How does a binder grip a surface that offers mostly nonpolar side chains and few polar anchors? That is the problem on this anti-sigma factor antagonist from Pseudonocardia, where helices and loops present phenylalanine, valine and leucine beside serine and glycine. The binder is a nanobody, numbered sequentially along its chain.

Target sequence: MTISSSGSPSGSICVSAVHRPSPGVVVLDLTGELDIATTPSVAACIDEVAADGIEHLVLDVRDVSFMASSGVGLLFGLLNRDGIAAVHLVGVHRNDQVRRVLDVSGLRLLFPDHGSVEDALA

Starting nanobody: QVQLVESGGGLVQAGGSLRLSCAASRSDFIVLLMGWYRQAPGKQRELVADINLIGTTKYADSVKGRFTIARDNAKNTAYLQMNSLKPEDTAVYYCNATIFIDQMVDLWGQGTQVTVSS

Predicted structure:
């Protein structure tokens, strides 16, 4: 089952879609830049979808063009987030800037990166 | 501009200990990686230890088991505990950090002398 975000105005939105392919699994499609202007709305979306607890949160970053320090801070804050059993990334390989930032910080080691949502959930 | 503030060097007898610290002067960025390099006279600068944002450490073989690096992310500060010091540890120790707002920038401290007498 897939649910699109209904509150997504154009221009400043980083979360372009929300999908629920199975119980306990939420996929957020992220687009554009993860920076100080967009990260608060991504964080709010995560808080909303995880309010009653979820097993897997998948952040699809294939269409993320850029990640600033606020995006790194968002991901770092998810490592021990109550209500989410596991966090996955999809598509980090697709963007050298995002990949390099995650590699230097070490976050790549803590968030498994997958080529597809299907692989993340296998 | 962002600067690295170093402290903790000096003169110590072989077998002794020193603790170096390195702090970034501002907190409006994330420090992705912090560490120390050292350079003895006539030698190339070499990595001593570094630590990334999540706490993963790397050490030069010559210091493993004797040196410990740690960081306090809230203060953008790293610490290098140097135990069982040897005369061959004598060098200028330079703090290095990779900071990040929207691009990575490598910063170097001014260096601090560590001298280990036999």
């Amino acid at each position: 089952m897939t649910i699109s975000s209904s509150g997504s105005p154009s221009g400043s939105i980083c979360v372009s879609a929300v999908h629920r392919p199975s119980p306990g699994v939420v996929v957020l499609d992220l687009t554009g830049e993860l920076d100080i202007a967009t990260t608060p709305s991504v964080a709010a979306c995560i808080d909303e979808v995880a309010a009653d607890g979820i097993e897997h949160l998948v952040l699809d970053v294939r269409d993320v063009s850029f990640m600033a320090s606020s995006g790194v801070g968002l991901l770092f804050g998810l490592l021990n987030r109550d209500g989410i059993a596991a966090v996955h990334l999809v598509g980090v390989h697709r963007n050298d800037q995002v990949r390099r930032v995650l590699d230097v910080s070490g976050l790549r080691l803590l968030f498994p990166d997958h080529g597809s949502v299907e692989d993340a959930l296998a | 501009q962002v600067q690295l503030v170093e402290s903790g060097g000096g003169l110590v007898q072989a077998g002794g200990s020193l603790r170096l610290s390195c702090a970034a002067s501002r907190s409006d960025f994330i420090v992705l990686l912090m560490g120390w390099y050292r350079q003895a006279p006539g030698k190339q600068r070499e990595l001593v230890a570094d630590i990334n944002l999540i706490g993963t450490t790397k050490y030069a073989d010559s210091v493993k088991g004797r040196f410990t690096i740690a960081r306090d992310n809230a203060k953008n500060t790293a610490y290098l505990q140097m135990n069982s010091l040897k005369p061959e540890d004598t060098a200028v120790y330079y703090c290095n950090a990779t900071i990040f707002i929207d691009q990575m920038v490598d910063l170097w401290g001014q260096g601090t002398q560590v001298t280990v007498s036999s």

All structures and outcomes here are computed, and none has been confirmed by experiment. Each step makes substitutions in the baseline, the best nanobody so far.

## Step 1

What follows from Ile54→Thr/Thr98→Ser/Met104→Val? Ile54 lies against target Phe76, Gly106, Leu107 and Leu110, with a backbone hydrogen bond to Ser105. Thr98 grazes target Val104, and Met104 meets target Arg100, Val101 and Val104.

Predicted binding is much weaker, with no reliable pose. Shrinking all three side chains may remove too much nonpolar surface.

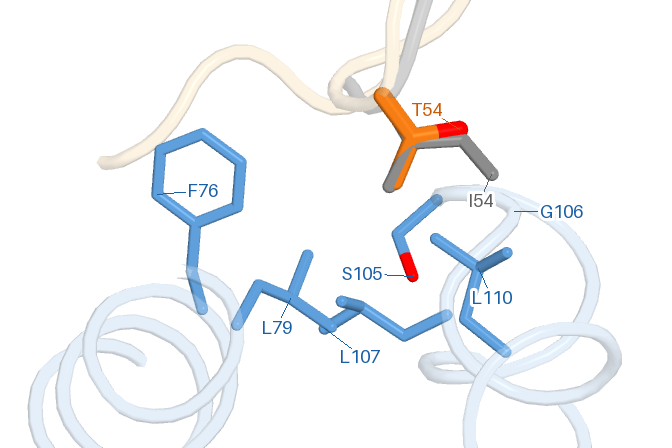
Ile54→Thr near target Phe76, Leu107 and Leu110, with the old side chain gray, the new one orange and target residues blue. Each close-up shows one of several predicted models, with close polar atoms joined by dashes; the description keeps to bonds found in a majority of the models.

## Step 2

How does Leu32→Ile/Ile101→Phe fare? Leu32 in CDR1 rests on target Val104 and Ser105, while Ile101 in CDR3 hydrogen-bonds to target Ser69.

The pair underperforms in silico. Ile32 keeps the same partners, but Phe101 retains only the backbone-to-backbone bond, and Ile54 loses its bond to target Ser105. Either substitution could have disturbed the fit.

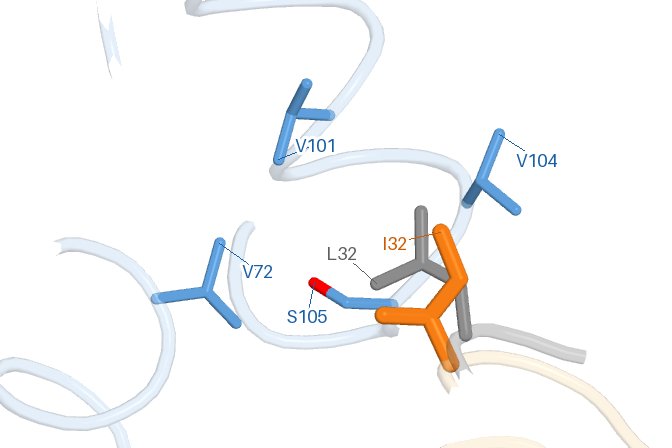
Leu32→Ile beside target Val72, Val101, Val104 and Ser105.

## Step 3

What does Leu32→Arg do at the contact with target Val104 and Ser105?

It is predicted to be very harmful, and no dependable pose emerges. A long, charged side chain probably cannot shed its water to sit among the target's valines.

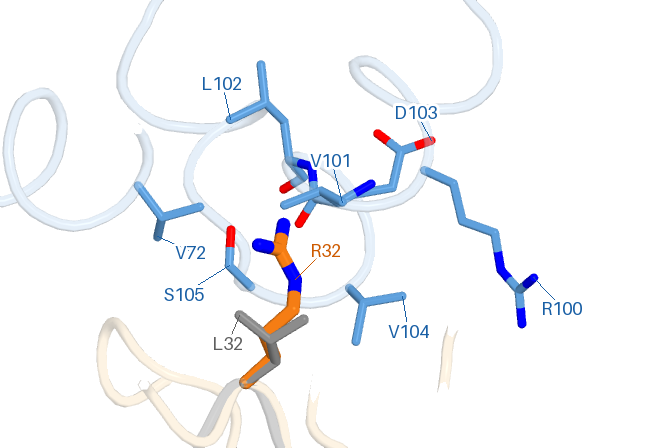
Leu32→Arg overlaid on the baseline pose, near target Val101, Val104 and Ser105.

## Step 4

What about Ile54→Leu/Asp102→Gly? Ile54 occupies the patch around target Phe76 and Leu107, and Asp102 leans on target Phe66.

Predicted affinity is far lower, and the placement becomes uncertain. Leucine moves the side-chain branch and glycine may loosen CDR3, but their effects are inseparable here.

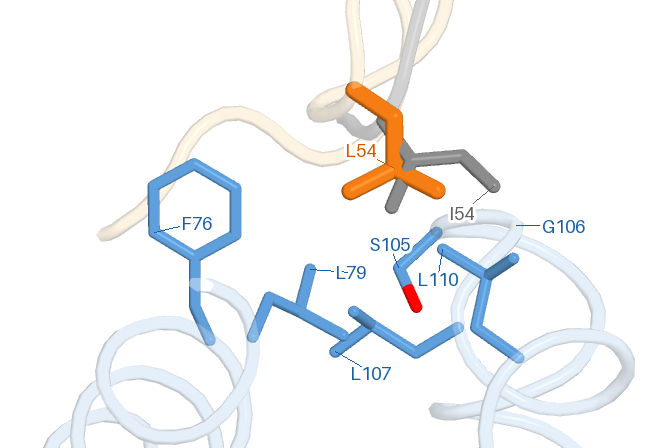
Ile54→Leu among target Phe76, Leu107 and Leu110.

## Step 5

Where does Thr56→Ile/Asp102→Ser/Met104→Ile lead? Thr56 brushes target Leu109, Asp102 contacts target Phe66, and Met104 spans target Arg100, Val101 and Val104.

The set is predicted to be harmless but no real gain, so the baseline stays. Ser102 adds a backbone hydrogen bond with target Gln97, and Leu32 and Leu53 gain packing, while Ile104 loses target Val104. These changes may cancel.

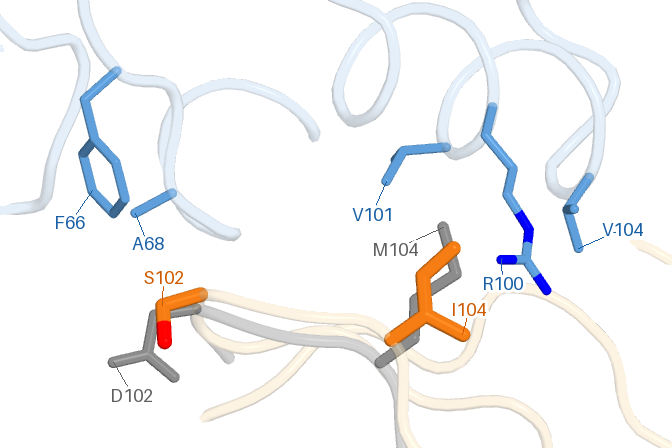
Met104→Ile/Asp102→Ser near target Phe66, Arg100, Val101 and Val104.

## Step 6

How does the interface respond to Leu32→Ile/Leu53→Tyr? Leu32 touches target Val104 and Ser105. Leu53 in CDR2 lies on target Phe76 and Ser105, bonding backbone to backbone with the latter.

Predicted binding is much weaker, without a credible pose. Tyrosine may be too bulky beside target Phe76, although Ile32 is also a suspect.

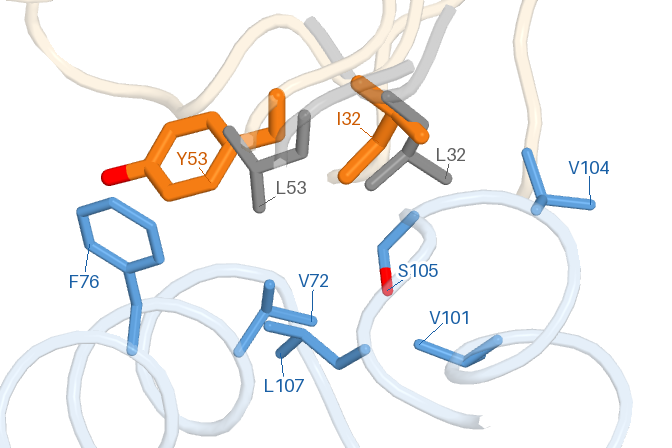
Leu53→Tyr/Leu32→Ile near target Phe76, Val104 and Ser105.

## Step 7

What happens with Phe100→Leu? This CDR3 ring covers target Met67, Ala68, Ser69, Val72 and Val101.

The variant outperforms in silico and becomes the baseline. Leu100 keeps target Ala68, Ser69 and Val101, and binder Leu33 and Thr98 now settle on target Val104. Ile101 loses its backbone bond to target Ser69, and Asp102 eases off target Phe66. The smaller side chain may let the nanobody seat better overall.

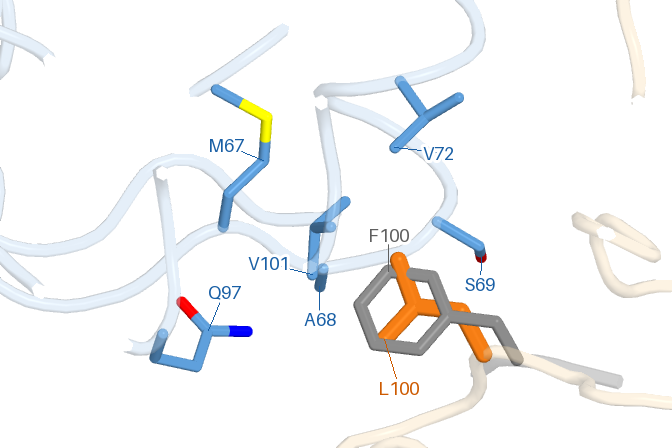
Phe100→Leu among target Met67, Ala68, Ser69, Val72 and Val101.

## Step 8

What is the effect of Ile101→Glu, where isoleucine now only skims target Ala68 and Ser69?

Predicted affinity is essentially unchanged, and the substitution is not kept. Glu101 makes no lasting contact, so its charge probably stays in water.

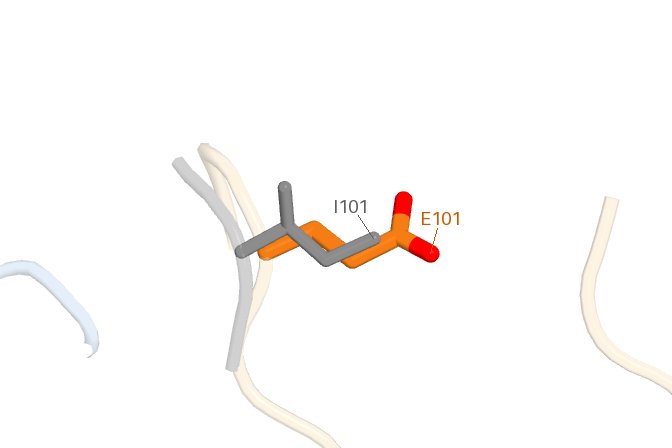
Ile101→Glu, with no target residue near enough to draw.

## Step 9

How does Leu32→Lys/Leu53→Ile turn out? Leu32 now nestles among target Val72, Val101, Val104 and Ser105, and Leu53 adjoins target Phe76 and Ser105.

The pair is predicted to be very harmful and yields no trustworthy pose. As with arginine, burying a charge at 32 is a likely cost, though Ile53 may contribute.

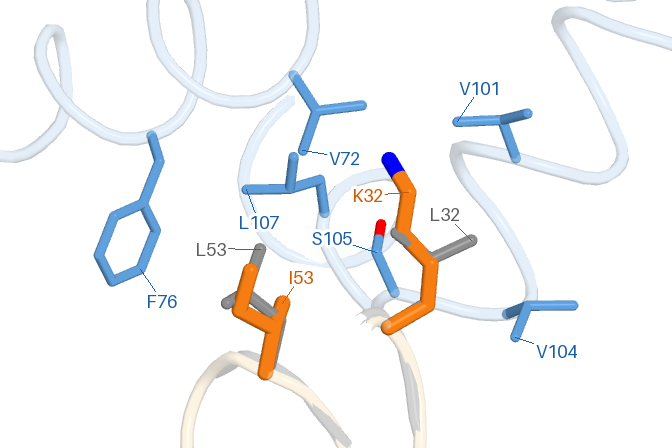
Leu32→Lys/Leu53→Ile overlaid on the baseline pose, near target Val72, Phe76 and Val104.

## Step 10

What does Ile54→Leu do alone, at the contact with target Phe76, Gly106, Leu107 and Leu110?

Predicted binding is weaker. Leu54 keeps those neighbors but lacks the backbone bond to target Ser105. Since the two side chains are isomers, shape is the likely difference: isoleucine branches next to the backbone, leucine farther out.

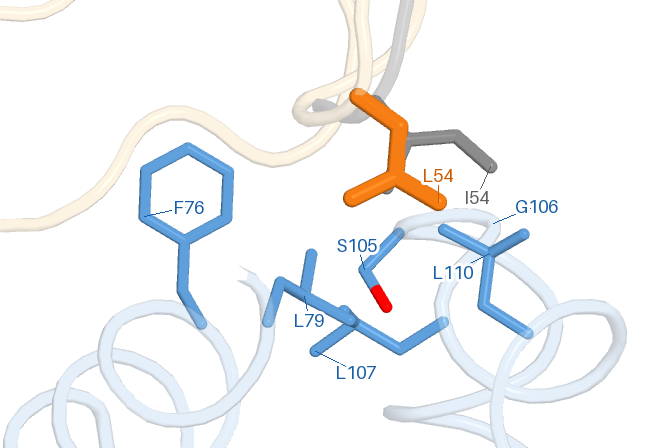
Ile54→Leu beside target Phe76, Ser105, Leu107 and Leu110.

## Step 11

And Ile54→Asp, in that same patch around target Phe76 and Leu107?

Predicted affinity falls sharply, and no pose is convincing. A carboxylate would lose its hydration here with no positive partner to compensate.

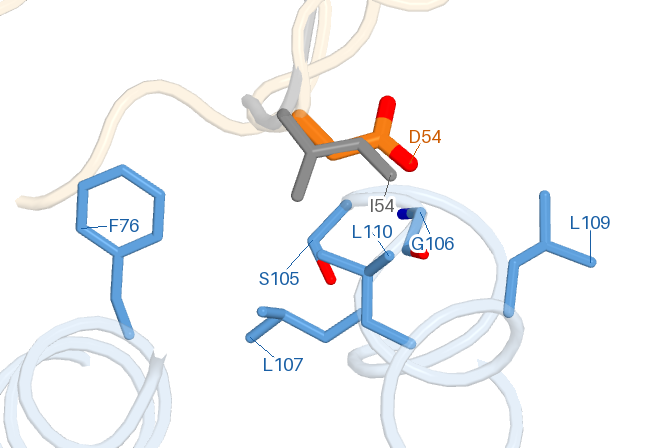
Ile54→Asp overlaid on the baseline pose, near target Phe76, Leu107 and Leu110.

## Step 12

What comes of Asn52→His/Asp102→Met? Asn52 in CDR2 presses on target Ser105, while Asp102 hardly reaches target Phe66.

The pair underperforms badly in silico, leaving the pose unresolved. Histidine may crowd the close approach to target Ser105, but methionine cannot be cleared of blame.

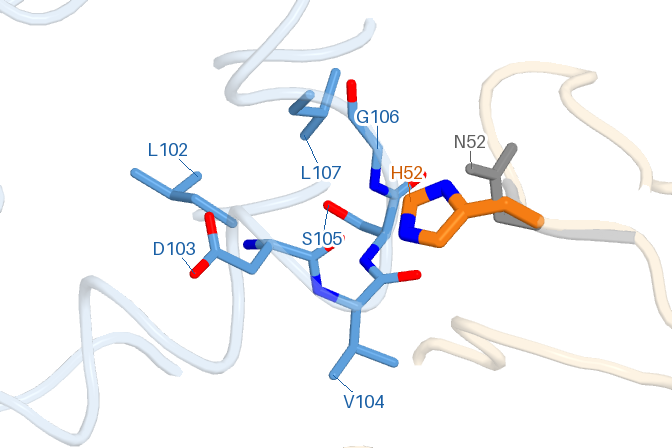
Asn52→His overlaid on the baseline pose, near target Val104, Ser105 and Gly106.

## Step 13

What does Ile54→Val/Leu100→Val bring? Ile54 sits in the target's Phe76 patch, and Leu100 meets target Ala68, Ser69 and Val101.

Predicted binding is stronger, and both substitutions join the baseline. Val54 keeps its packing partners but gives up the bond to target Ser105, so that bond seems dispensable. Val100 contacts target Phe66 and Ala68 and hydrogen-bonds through its backbone to Ser69. Binder Ile30 gains target Gly73, and Leu32 gains target Ser69. Shorter side chains may allow a closer approach, though the credit cannot be divided here.

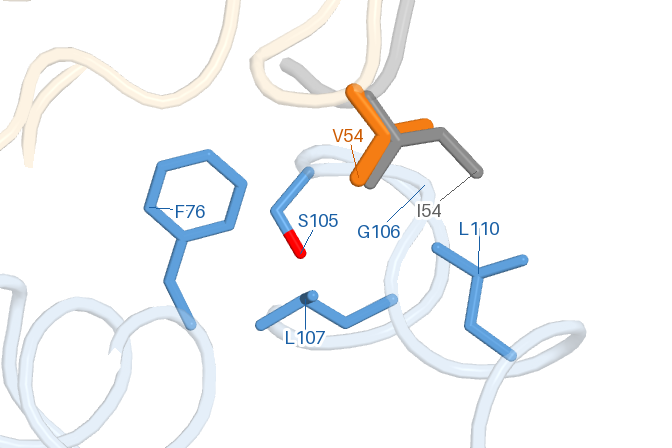
Ile54→Val among target Phe76, Gly106, Leu107 and Leu110.

## Step 14

How about Phe29→Gln/Ile30→Val/Ile101→Glu? Phe29 has no persistent contact. Ile30 lies on target Ser69 and Gly73, with a backbone hydrogen bond to Ser69, and Ile101 grazes target Phe66 and Ala68.

The trio is predicted to be helpful and is carried forward. Val30 preserves the old contacts, while Gln29 and Glu101 only brush the target near Ser69. The contacts do not explain the gain, and no single substitution can claim it.

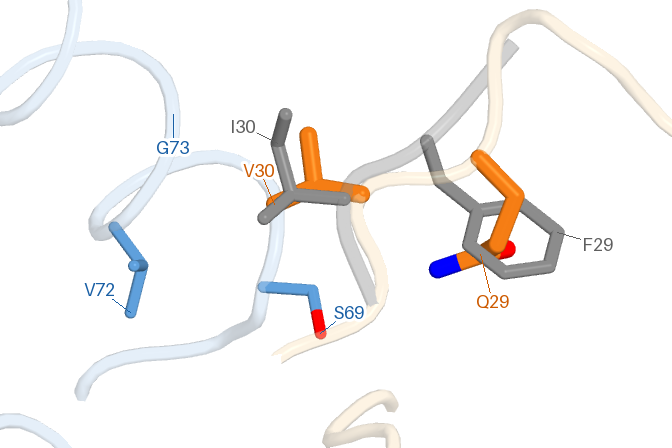
Ile30→Val/Phe29→Gln near target Ser69, Val72 and Gly73.

## Step 15

What is the result of Val100→Leu? Valine touches target Phe66 and Ala68 and holds target Ser69 through backbone hydrogen bonds.

Predicted affinity is lower. Leu100 contacts target Ala68 and Val101, but the Ser69 bonds from binder positions 100 and 30 disappear. Val54 regains its bond to target Ser105, apparently without making up the loss. This isolated comparison suggests that valine lets the loops draw closer to target Ser69.

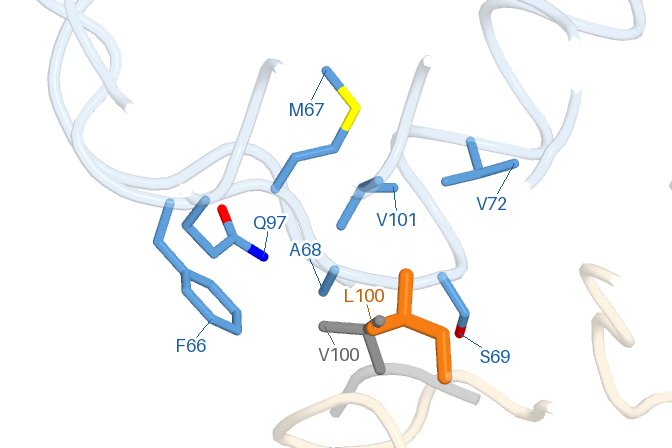
Val100→Leu near target Phe66, Ala68, Ser69 and Val101.

## Step 16

How does Val30→Ile/Leu32→Phe/Leu53→Val perform? Val30 meets target Ser69 and Gly73, Leu32 sits between target Ser69, Ser105 and the nearby valines, and Leu53 rests on target Phe76 and Ser105.

It underperforms heavily in silico, with no well-defined pose. Earlier baselines accommodate Ile30, so suspicion falls on an oversized Phe32 or an undersized Val53.

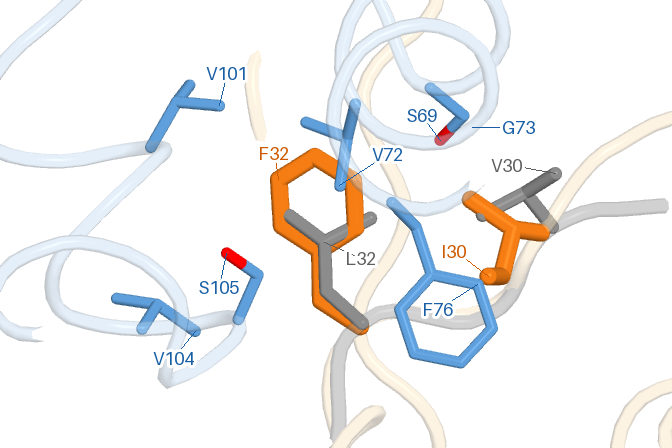
Leu32→Phe/Val30→Ile near target Ser69, Val72, Val101 and Val104.

## Step 17

What does Leu33→Met do to the CDR1 contact with target Val104?

It is predicted to be harmless, with no clear benefit, and is not adopted. Met33 touches target Val104 more lightly, while Val54 recovers its backbone bond to target Ser105, perhaps an even trade.

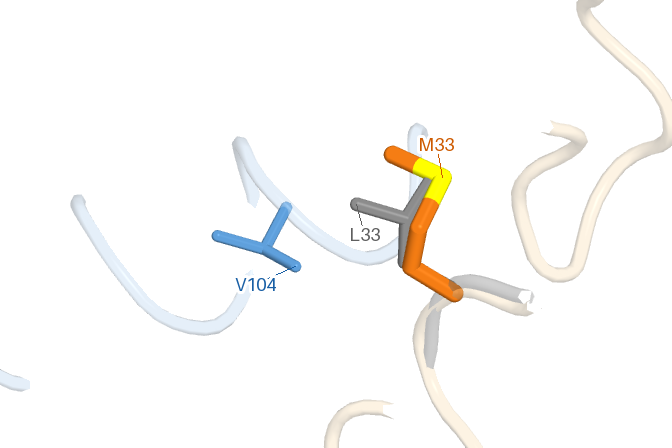
Leu33→Met beside target Val104.

## Step 18

What follows from Val30→Gln/Asn52→Asp/Val100→Leu? Both valines bond through their backbones to target Ser69, and Asn52 contacts target Ser105.

Predicted binding is much weaker. Gln30 trades target Gly73 for Val72, Asp52 adds target Gly106, and Gln29 bonds to target Ser69. However, Leu100 loses its backbone-to-backbone bond with that serine, and Leu32 no longer touches it. Leu100 is already unfavorable alone, and partly burying polar Gln30 or charged Asp52 may add to the cost.

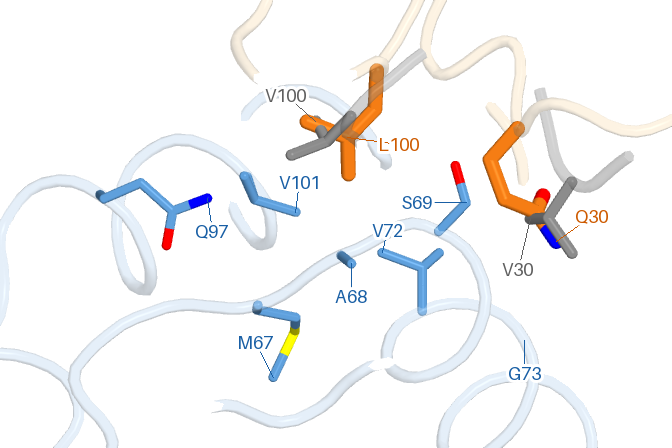
Val100→Leu/Val30→Gln near target Ala68, Ser69, Val72 and Gly73.

## What the target asks of a binder

The best design comes from step 14 and differs from the start by Phe29→Gln/Ile30→Val/Ile54→Val/Phe100→Val/Ile101→Glu. It far outperforms the start in silico, with a confidently modelled interface.

Final nanobody: QVQLVESGGGLVQAGGSLRLSCAASRSDQVVLLMGWYRQAPGKQRELVADINLVGTTKYADSVKGRFTIARDNAKNTAYLQMNSLKPEDTAVYYCNATIVEDQMVDLWGQGTQVTVSS

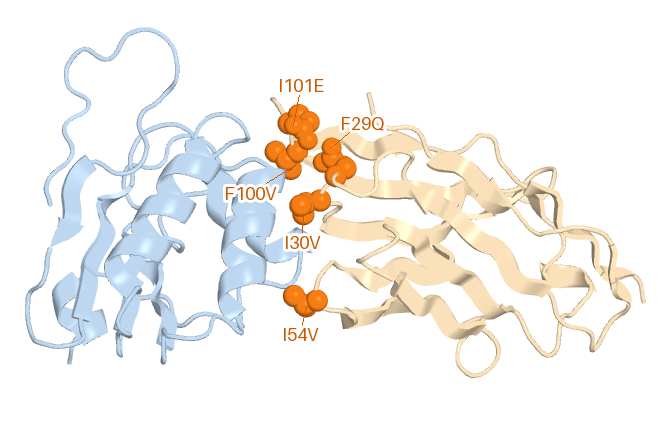
The final complex, with the target pale blue, the binder pale orange and the side chains that differ from the start as orange spheres.

The predictions favor compact, nonpolar side chains that let the binder's backbone approach the target's serines. Valine at binder position 100 is preferred to leucine, and leucine to phenylalanine. Together with Val30, it secures target Ser69 through backbone hydrogen bonds.

Binder Leu32 fills the space among the target's valines, while Leu33, Thr98 and Met104 cover target Val104. In CDR2, Asn52 and Leu53 hold target Ser105, and position 54 suits a nonpolar side chain branched near the backbone, valine or isoleucine, against target Phe76, Leu107 and Leu110. The peripheral binder positions 29 and 101 accept polar residues.

The predictions argue against charge at binder positions 32 and 54, and against leucine at 54. Larger rings at 32, 52 and 53 also look risky, although they appear only alongside other substitutions.